# Minibinder edits against a Clostridium helix-turn-helix domain protein

Target, a helix-turn-helix domain protein from Clostridium: MKKGEKLRLLRENKKLTREALGNEINYSPQMIYKIEVGEKEPSLKFLNTVIKYFEVPVSFFIDEVFDELFNDIRSKDLEDIIINKADLEYRGKILSREEREFILDSINKSLELYYKHININK

Starting binder: SSEYEEQLEQIFKILKALLEGLKRVDENKSLNKREKRKAVYAILKIIARLVRIAEEVLEKIEDEKIKKEFKRRYDEIVDEIFNFLIRRLNQ

Predicted starting complex, target first:
């Protein structure tokens, strides 16, 4: 099921408009729309609110919880940061797509060599 | 089927131990804020992987009564993990 589709199904099953749901859970219908179409990731606070409102188990949204968790500032996937972050800078210059791909390839190659070194020395 | 049940028992045991570890790290006054975040995140990555494996194994249980009981236990553990995350969000 695509991101946000779970929320849309719950809302439509209760025959609620986005405006009506927004009034119930204190979120704008624009925010609900963005989450439903996958434009915006739901926060943990948002997920907690809808879990309680719709009375669904946390496991229903567990993928969304973990997706939000690993998008957190402390847990950065290097590939995602290097390739997809639009404002990634090095020494005050925004990196081009080509520069980002080169950096990522270099990191992967360096890690591959490092892991081979550890295995050889065991 | 009893192979999958045994796997789930082991996974649940590990998950409960990891969740206890999360709580102890979070409460440890000897760690600074950066050290706590790094340790908590590392443990949460392991938890997330084990939760996904548990979900896959749970789906392979054929006996609906047994699957339902393990699902209940799975949901209880997932609830505890989520409650830990929400409490940290509230400081």
């Amino acid at each position: 099921m695509k991101k946000g589709e779970k929320l849309r199904l719950l809302r439509e099953n209760k025959k609620l408009t986005r405006e009506a749901l927004g009034n119930e859970i204190n979120y704008s219908p624009q925010m609900i729309y963005k989450i439903e179409v996958g434009e915006k990731e739901p926060s943990l606070k948002f997920l907690n609110t809808v879990i309680k409102y719709f009375e669904v188990p946390v496991s229903f949204f567990i993928d969304e919880v973990f997706d939000e968790l690993f998008n957190d500032i402390r847990s950065k996937d290097l590939e995602d940061i290097i390739i997809n972050k639009a404002d990634l800078e090095y020494r005050g210059k925004i990196l081009s797509r080509e520069e980002r791909e080169f950096i990522l390839d270099s990191i992967n190659k360096s890690l591959e060599l490092y892991y081979k070194h550890i295995n050889i020395n065991k | 089927s009893s192979e999958y049940e045994e796997q789930l028992e082991q996974i649940f045991k590990i998950l409960k131990a990891l969740l206890e570890g999360l709580k102890r790290v979070d409460e440890n006054k000897s760690l600074n804020k950066r050290e706590k975040r790094k340790a908590v995140y590392a443990i949460l990555k392991i938890i997330a992987r084990l939760v996904r494996i548990a979900e896959e194994v749970l789906e392979k249980i054929e006996d609906e009564k047994i699957k339902k009981e393990f699902k209940r236990r799975y949901d209880e553990i997932v609830d505890e993990i989520f409650n830990f995350l929400i409490r940290r969000l509230n400081q």

The site was a mostly helical stretch of the target, with hydrophobic Leu44, Ile51, Val58, Ile62, Val65, Phe66, Leu69 and Phe70 alongside polar Asn48, Ser59 and Asp63. The binder met it with helices 2 and 3. All structures and binding effects here were computed, so however plausible, they remain unmeasured predictions.

## 1. Phe82His

Binder Phe82, in helix 3, lay against target Asn48, Ile51, Val58 and Val65. Histidine there was predicted to diminish binding sharply. The mutant could not be placed reliably on the target, probably because a polar ring suited this largely greasy pocket poorly.

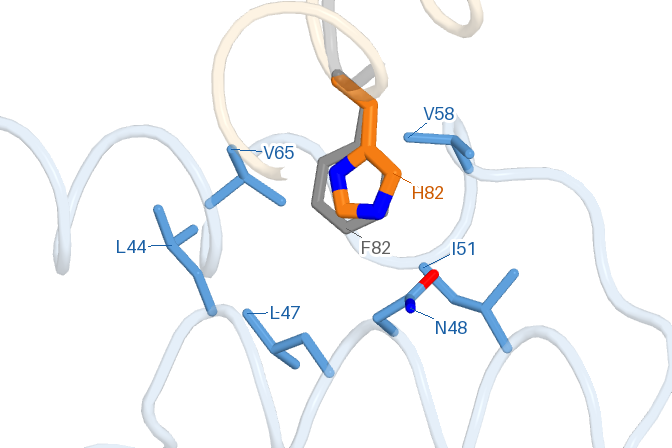
Phe82His near target Asn48, Ile51, Val58 and Val65, with the old side chain gray, the new one orange and target residues blue. Throughout, dashed lines are the polar contacts of just the one model drawn; a bond that most other predictions lack is treated as absent in the text.

## 2. Phe82Tyr

The same binder phenylalanine, between target Asn48, Ile51, Val58 and Val65, became tyrosine. Predicted affinity fell, and the pose was again uncertain. Together with the histidine result, this suggested a pocket that preferred a ring without polar atoms.

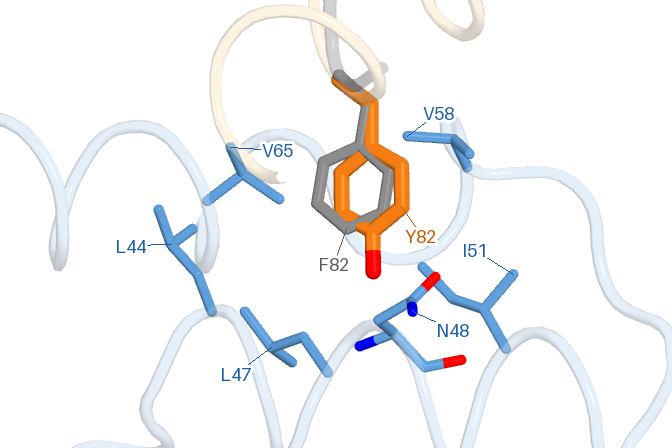
Phe82Tyr beside target Asn48, Ile51, Val58 and Val65.

## 3. Val51Phe and Leu85Ala

Binder Val51 in helix 2 touched target Phe66, and binder Leu85 in helix 3 touched target Leu69. The double mutant was far less likely to bind, by the model. No dependable pose emerged. Crowding at 51 or lost hydrophobic contact at 85 could have been responsible, but the edits were not tested separately.

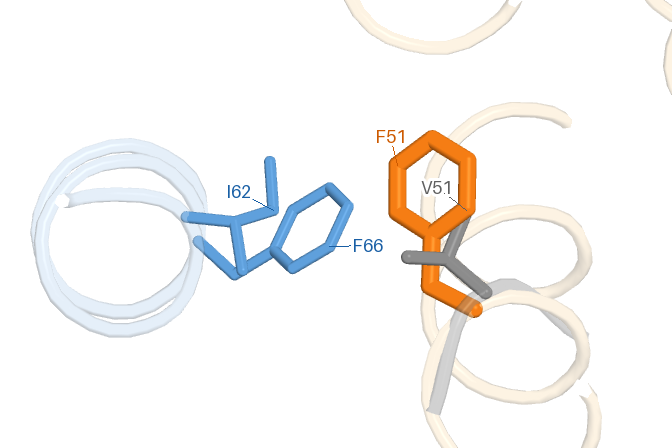
Val51Phe near target Ile62 and Phe66.

## 4. Arg52Ala

Binder Arg52, in helix 2, formed a salt bridge with target Asp63. Trimming it to alanine was predicted to be neutral. Ala52 made no lasting contact, and the binder shifted, bringing its Ile14 against target Ile107. Either the salt bridge contributed little or the new pose compensated.

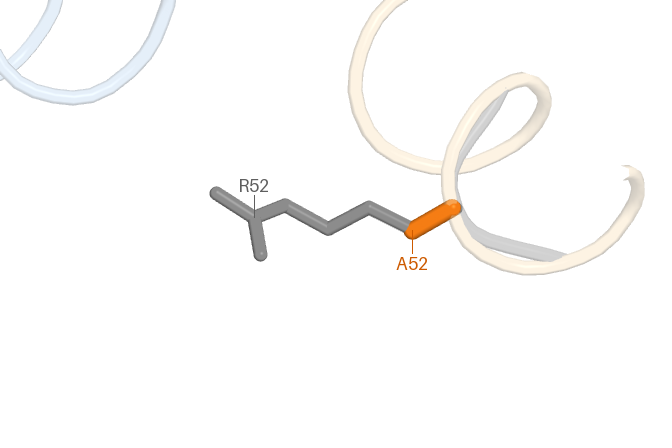
Arg52Ala, with no target residue close enough to draw.

## 5. Leu44Phe

Binder Leu44, in helix 2, rested on target Leu69. Phenylalanine was predicted to be deleterious. The mutant had no well-defined placement, perhaps because a rigid ring could not fit where the branched leucine had.

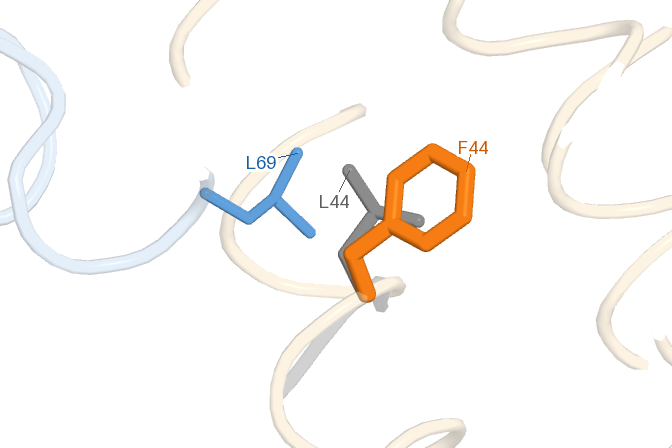
Leu44Phe next to target Leu69.

## 6. Arg37Gln

Binder Arg37, in helix 2, had no consistent partner on the target. With glutamine, predicted affinity stayed about level. Gln37 also lacked a partner, so the charge seemed dispensable in this design.

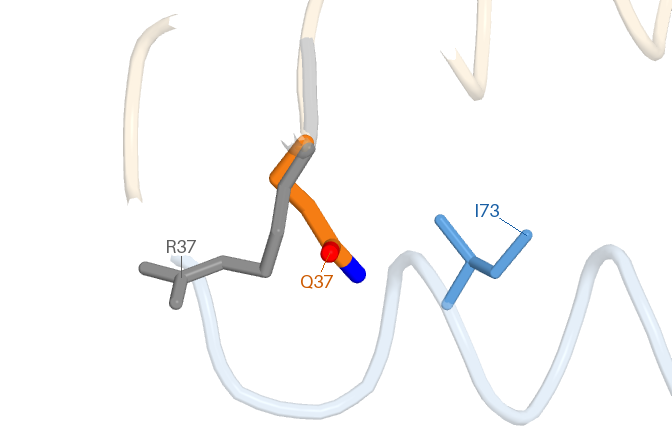
Arg37Gln near target Ile73.

## 7. Asp75Thr

Binder Asp75, in helix 3, hydrogen-bonded to target Ser59. Predicted affinity fell steeply with threonine, and the model found no convincing pose. Threonine may have failed to replace the carboxylate as an acceptor, and its β-branching is also less suited to a helix.

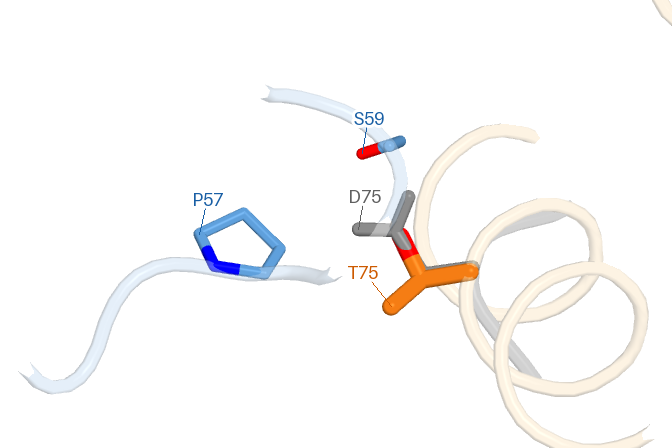
Asp75Thr beside target Pro57 and Ser59.

## 8. Arg52Tyr

Binder Arg52, the salt-bridge partner of target Asp63, became tyrosine. The edit was predicted to boost binding, and the mutant became the running best. In a shifted pose, Tyr52 hydrogen-bonded to target Asp63 and leaned on target Phe66, Ile73 and Arg74. Binder Glu55 also no longer sat near the like-charged Asp63. Since alanine had been neutral, the gain probably came from what tyrosine added: a ring for the hydrophobic surface and a hydroxyl for the acid.

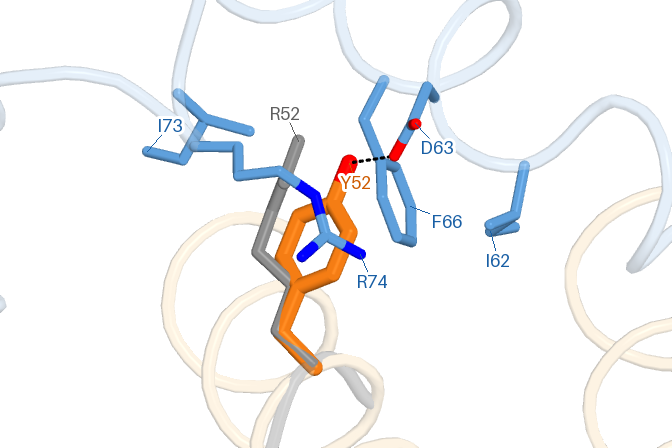
Arg52Tyr with target Ile62, Asp63, Phe66, Ile73 and Arg74.

## 9. Leu44Gly

In the running best, binder Leu44 lay against target Phe70. Glycine was predicted to be strongly deleterious and left the pose unresolved. It probably both removed a hydrophobic contact and loosened helix 2. With phenylalanine also disfavored, the position seemed to need a side chain of about leucine's size and shape.

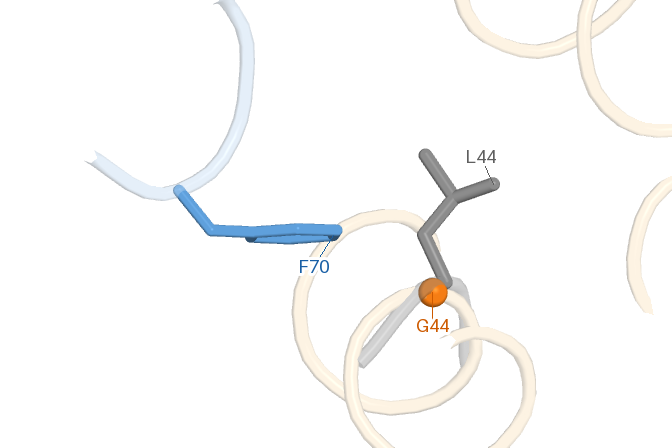
Leu44Gly next to target Phe70.

## 10. Arg49Pro

Binder Arg49, in helix 2, made no persistent contact with the target. The proline mutant was more likely to bind, by the model, and was carried forward. Pro49 had no partner either, but the pose moved: binder Tyr41 reached target Ile73 and Arg74, and binder Leu44 reached target Phe66. Binder Tyr52, Val78 and Phe82 lost touch with target Arg74, Ser59 and Ile51, respectively. Proline usually disrupts helices and may have reshaped this one, but the contacts did not clearly explain the gain.

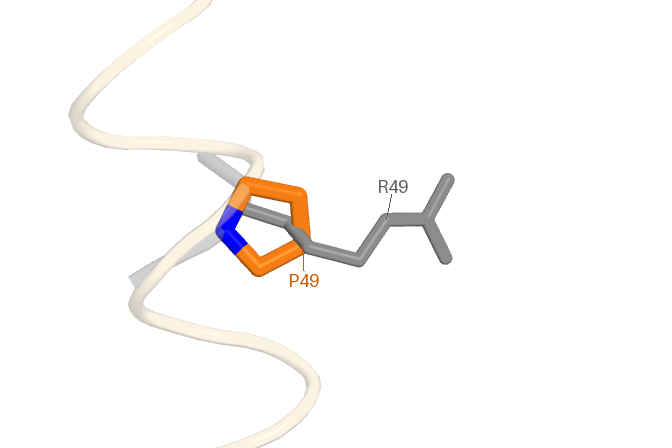
Arg49Pro, with no target residue within drawing range.

## 11. Ile47Asn

Binder Ile47, in helix 2, touched target Phe66. Asparagine was predicted to diminish binding. Asn47 made no stable contact, and binder Lys45 came away from target Phe70, although binder Phe82 regained target Ile51. The small polar amide was probably a poor cover for the aromatic ring.

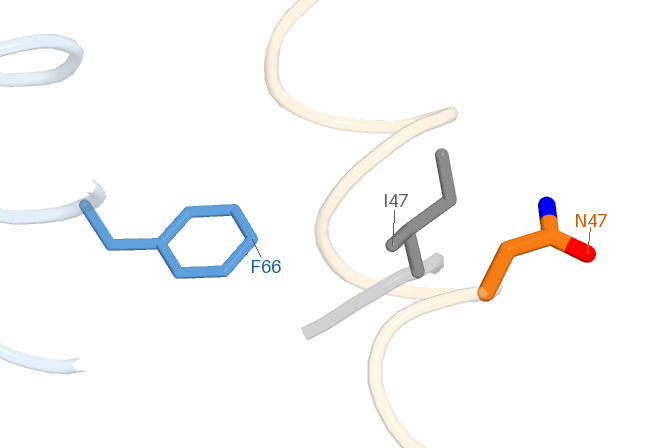
Ile47Asn near target Phe66.

## 12. Ala48Lys

Binder Ala48, in helix 2, sat against target Phe66 and Phe70. Predicted affinity rose with lysine, making this mutant the running best. Lys48 kept both partners, while binder Leu44 lost target Phe66. Lysine's long hydrocarbon stem may have covered the rings more fully than a methyl group could.

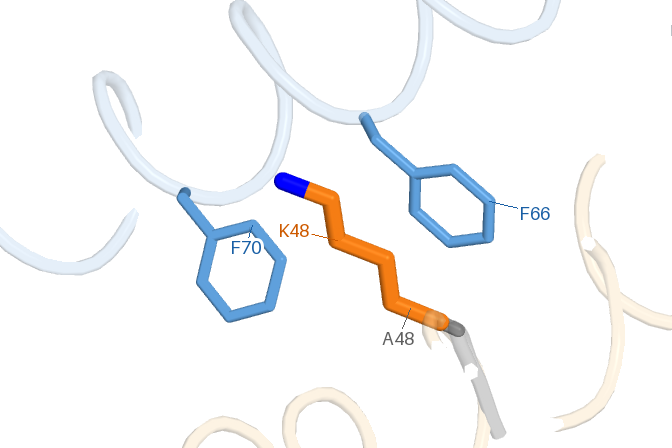
Ala48Lys against target Phe66 and Phe70.

## 13. Ile86Arg

Binder Ile86, in helix 3, contacted target Leu44. Arginine left predicted binding essentially unchanged, and the edit was not kept. Arg86 lay on target Asn48, close to the like-charged target Lys52, while binder Leu44 and Leu89 picked up target Phe66 and Ile73, respectively. The gains and the repulsion may have cancelled.

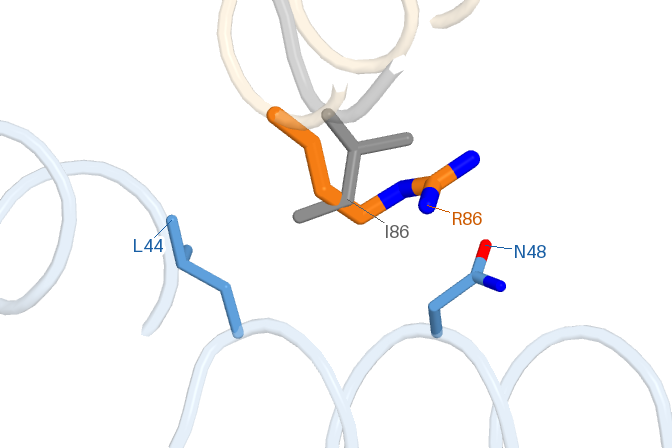
Ile86Arg with target Leu44 and Asn48.

## 14. Tyr74Phe

Binder Tyr74, in helix 3, rested against target Ser59. Removing its hydroxyl was predicted to be neutral, so tyrosine stayed. Phe74 only grazed the serine, and binder Arg37 gained a hydrogen bond to the backbone of target Ile73. The hydroxyl appeared to matter little.

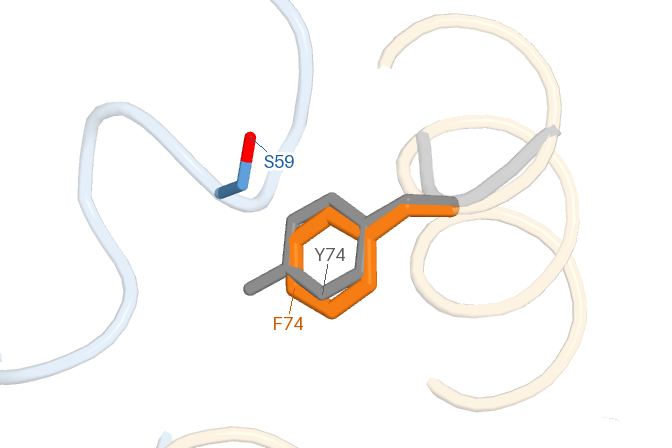
Tyr74Phe beside target Ser59.

## 15. Val78Tyr

Binder Val78, in helix 3, met target Val58. The tyrosine mutant was much less likely to bind, by the model. Tyr78 still touched that valine, but binder Tyr52 lost target Phe66, binder Asp75 lost target Pro57, and the hydrogen bond from binder Lys71 to target Ser59 disappeared. The bulky ring probably wedged the surfaces apart.

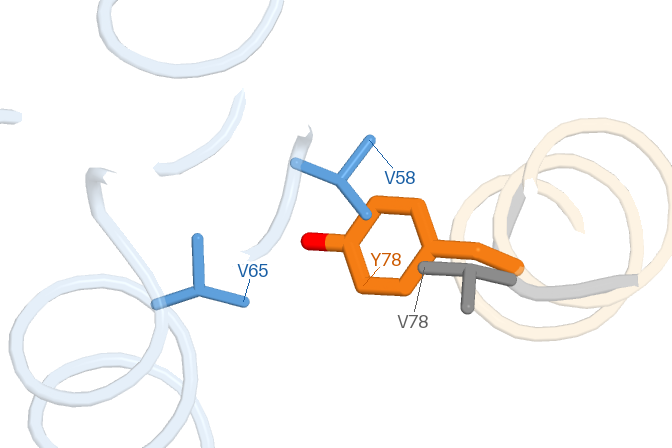
Val78Tyr near target Val58 and Val65.

## 16. Leu44His and Tyr52Asn

Binder Leu44 touched target Phe70, while binder Tyr52 lay on target Ile62 and Phe66 and hydrogen-bonded to target Asp63. Together, the edits were predicted to diminish binding greatly. No trustworthy pose remained. Both put more polar groups against a hydrophobic surface, a plausible cause, though their shares could not be separated.

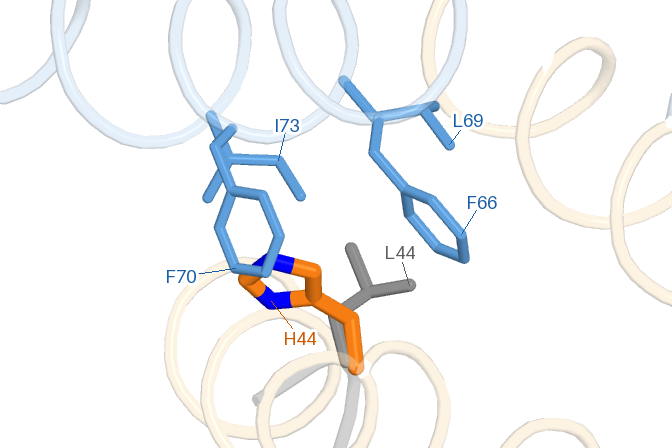
Leu44His among target Phe66, Leu69, Phe70 and Ile73.

## 17. Glu55Met and Arg88Phe

Neither binder Glu55 in helix 2 nor binder Arg88 in helix 3 had a regular target contact. The pair of edits was predicted to be beneficial, and both entered the running best. Met55 brushed target Ser59 and Ile62, and Phe88 brushed target Ile73. Binder Leu44, Phe82 and Leu89 gained target Phe66, Ile51 and Ile73, respectively. Swapping charges for hydrophobic side chains at the rim may have settled the interface, but neither edit could be credited alone.

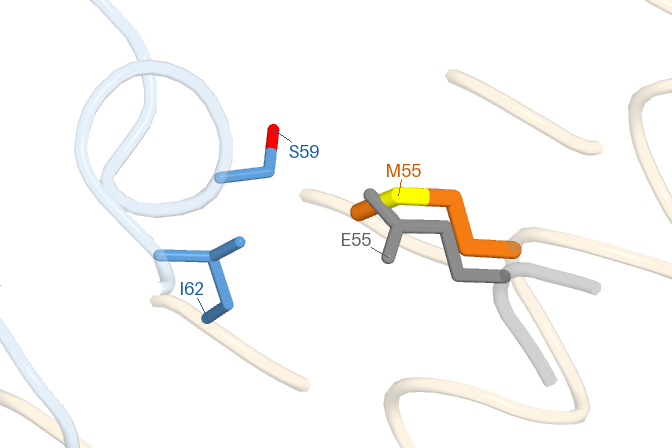
Glu55Met near target Ser59 and Ile62.

## 18. Leu85Phe

Binder Leu85 lay on target Leu69. Predicted affinity hardly moved with phenylalanine, and leucine was retained. Phe85 kept that contact and added target Ile73, while binder Arg37 came near the like-charged target Lys76. The position seemed to have room for a larger hydrophobe without net benefit.

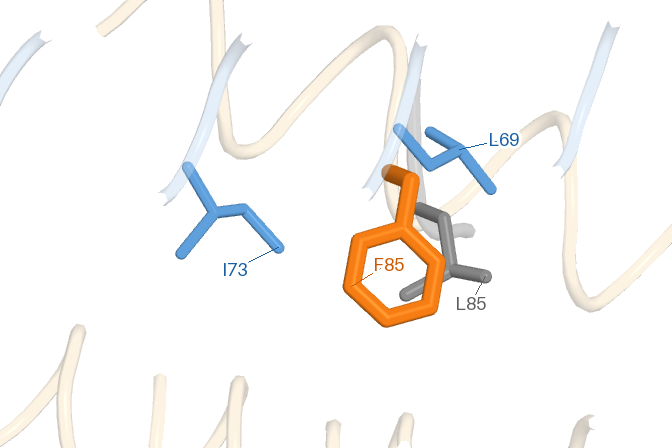
Leu85Phe against target Leu69 and Ile73.

## 19. Glu59Ser

Binder Glu59, in helix 2, did not consistently reach the target. Serine was predicted to be neutral and was not adopted. It found no partner either, suggesting a position outside the interface.

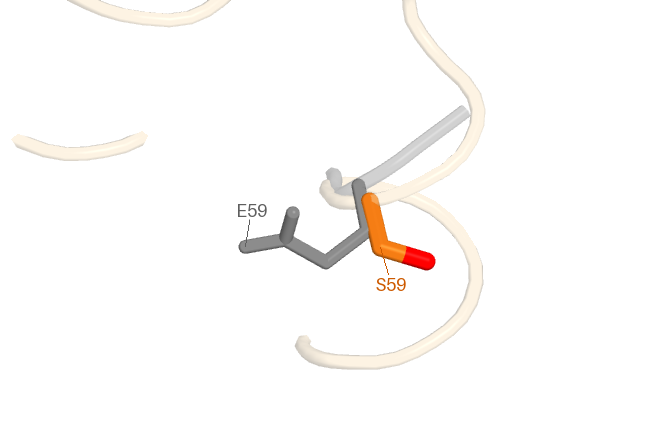
Glu59Ser, with no target residue near enough to show.

## The best design and what the target wants

The best design was mutant 17, carrying Ala48Lys, Arg49Pro, Arg52Tyr, Glu55Met and Arg88Phe. It was far more likely to bind than the start, by the model, and its interface was predicted with confidence.

Final binder: SSEYEEQLEQIFKILKALLEGLKRVDENKSLNKREKRKAVYAILKIIKPLVYIAMEVLEKIEDEKIKKEFKRRYDEIVDEIFNFLIRFLNQ

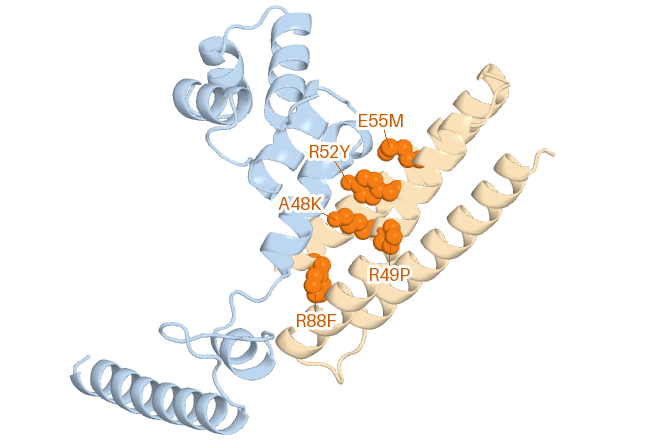
The whole final complex, with the target pale blue, the binder pale orange and side chains differing from the start as orange spheres.

The predictions favored close hydrophobic cover of target Phe66, Leu69 and Phe70. From binder helix 2, that meant leucine at 44, a hydrophobe such as isoleucine at 47, lysine over alanine at 48, and tyrosine at 52, which also hydrogen-bonded to target Asp63. From helix 3, they favored Phe82 in the pocket by target Ile51, Val58 and Val65, compact Val78 on target Val58, and Asp75 bonded to target Ser59. Leucine or phenylalanine served at binder 85. The binder's Met55 and Phe88 were favored as a pair, while its Pro49 offered no clear general rule.

Binder positions 37, 59, 74 and 86 tolerated the edits tried. The changes to avoid, by these predictions, were polar side chains at binder 47 or 82, a ring or glycine at 44, bulk at 78, and threonine in place of the aspartate at 75.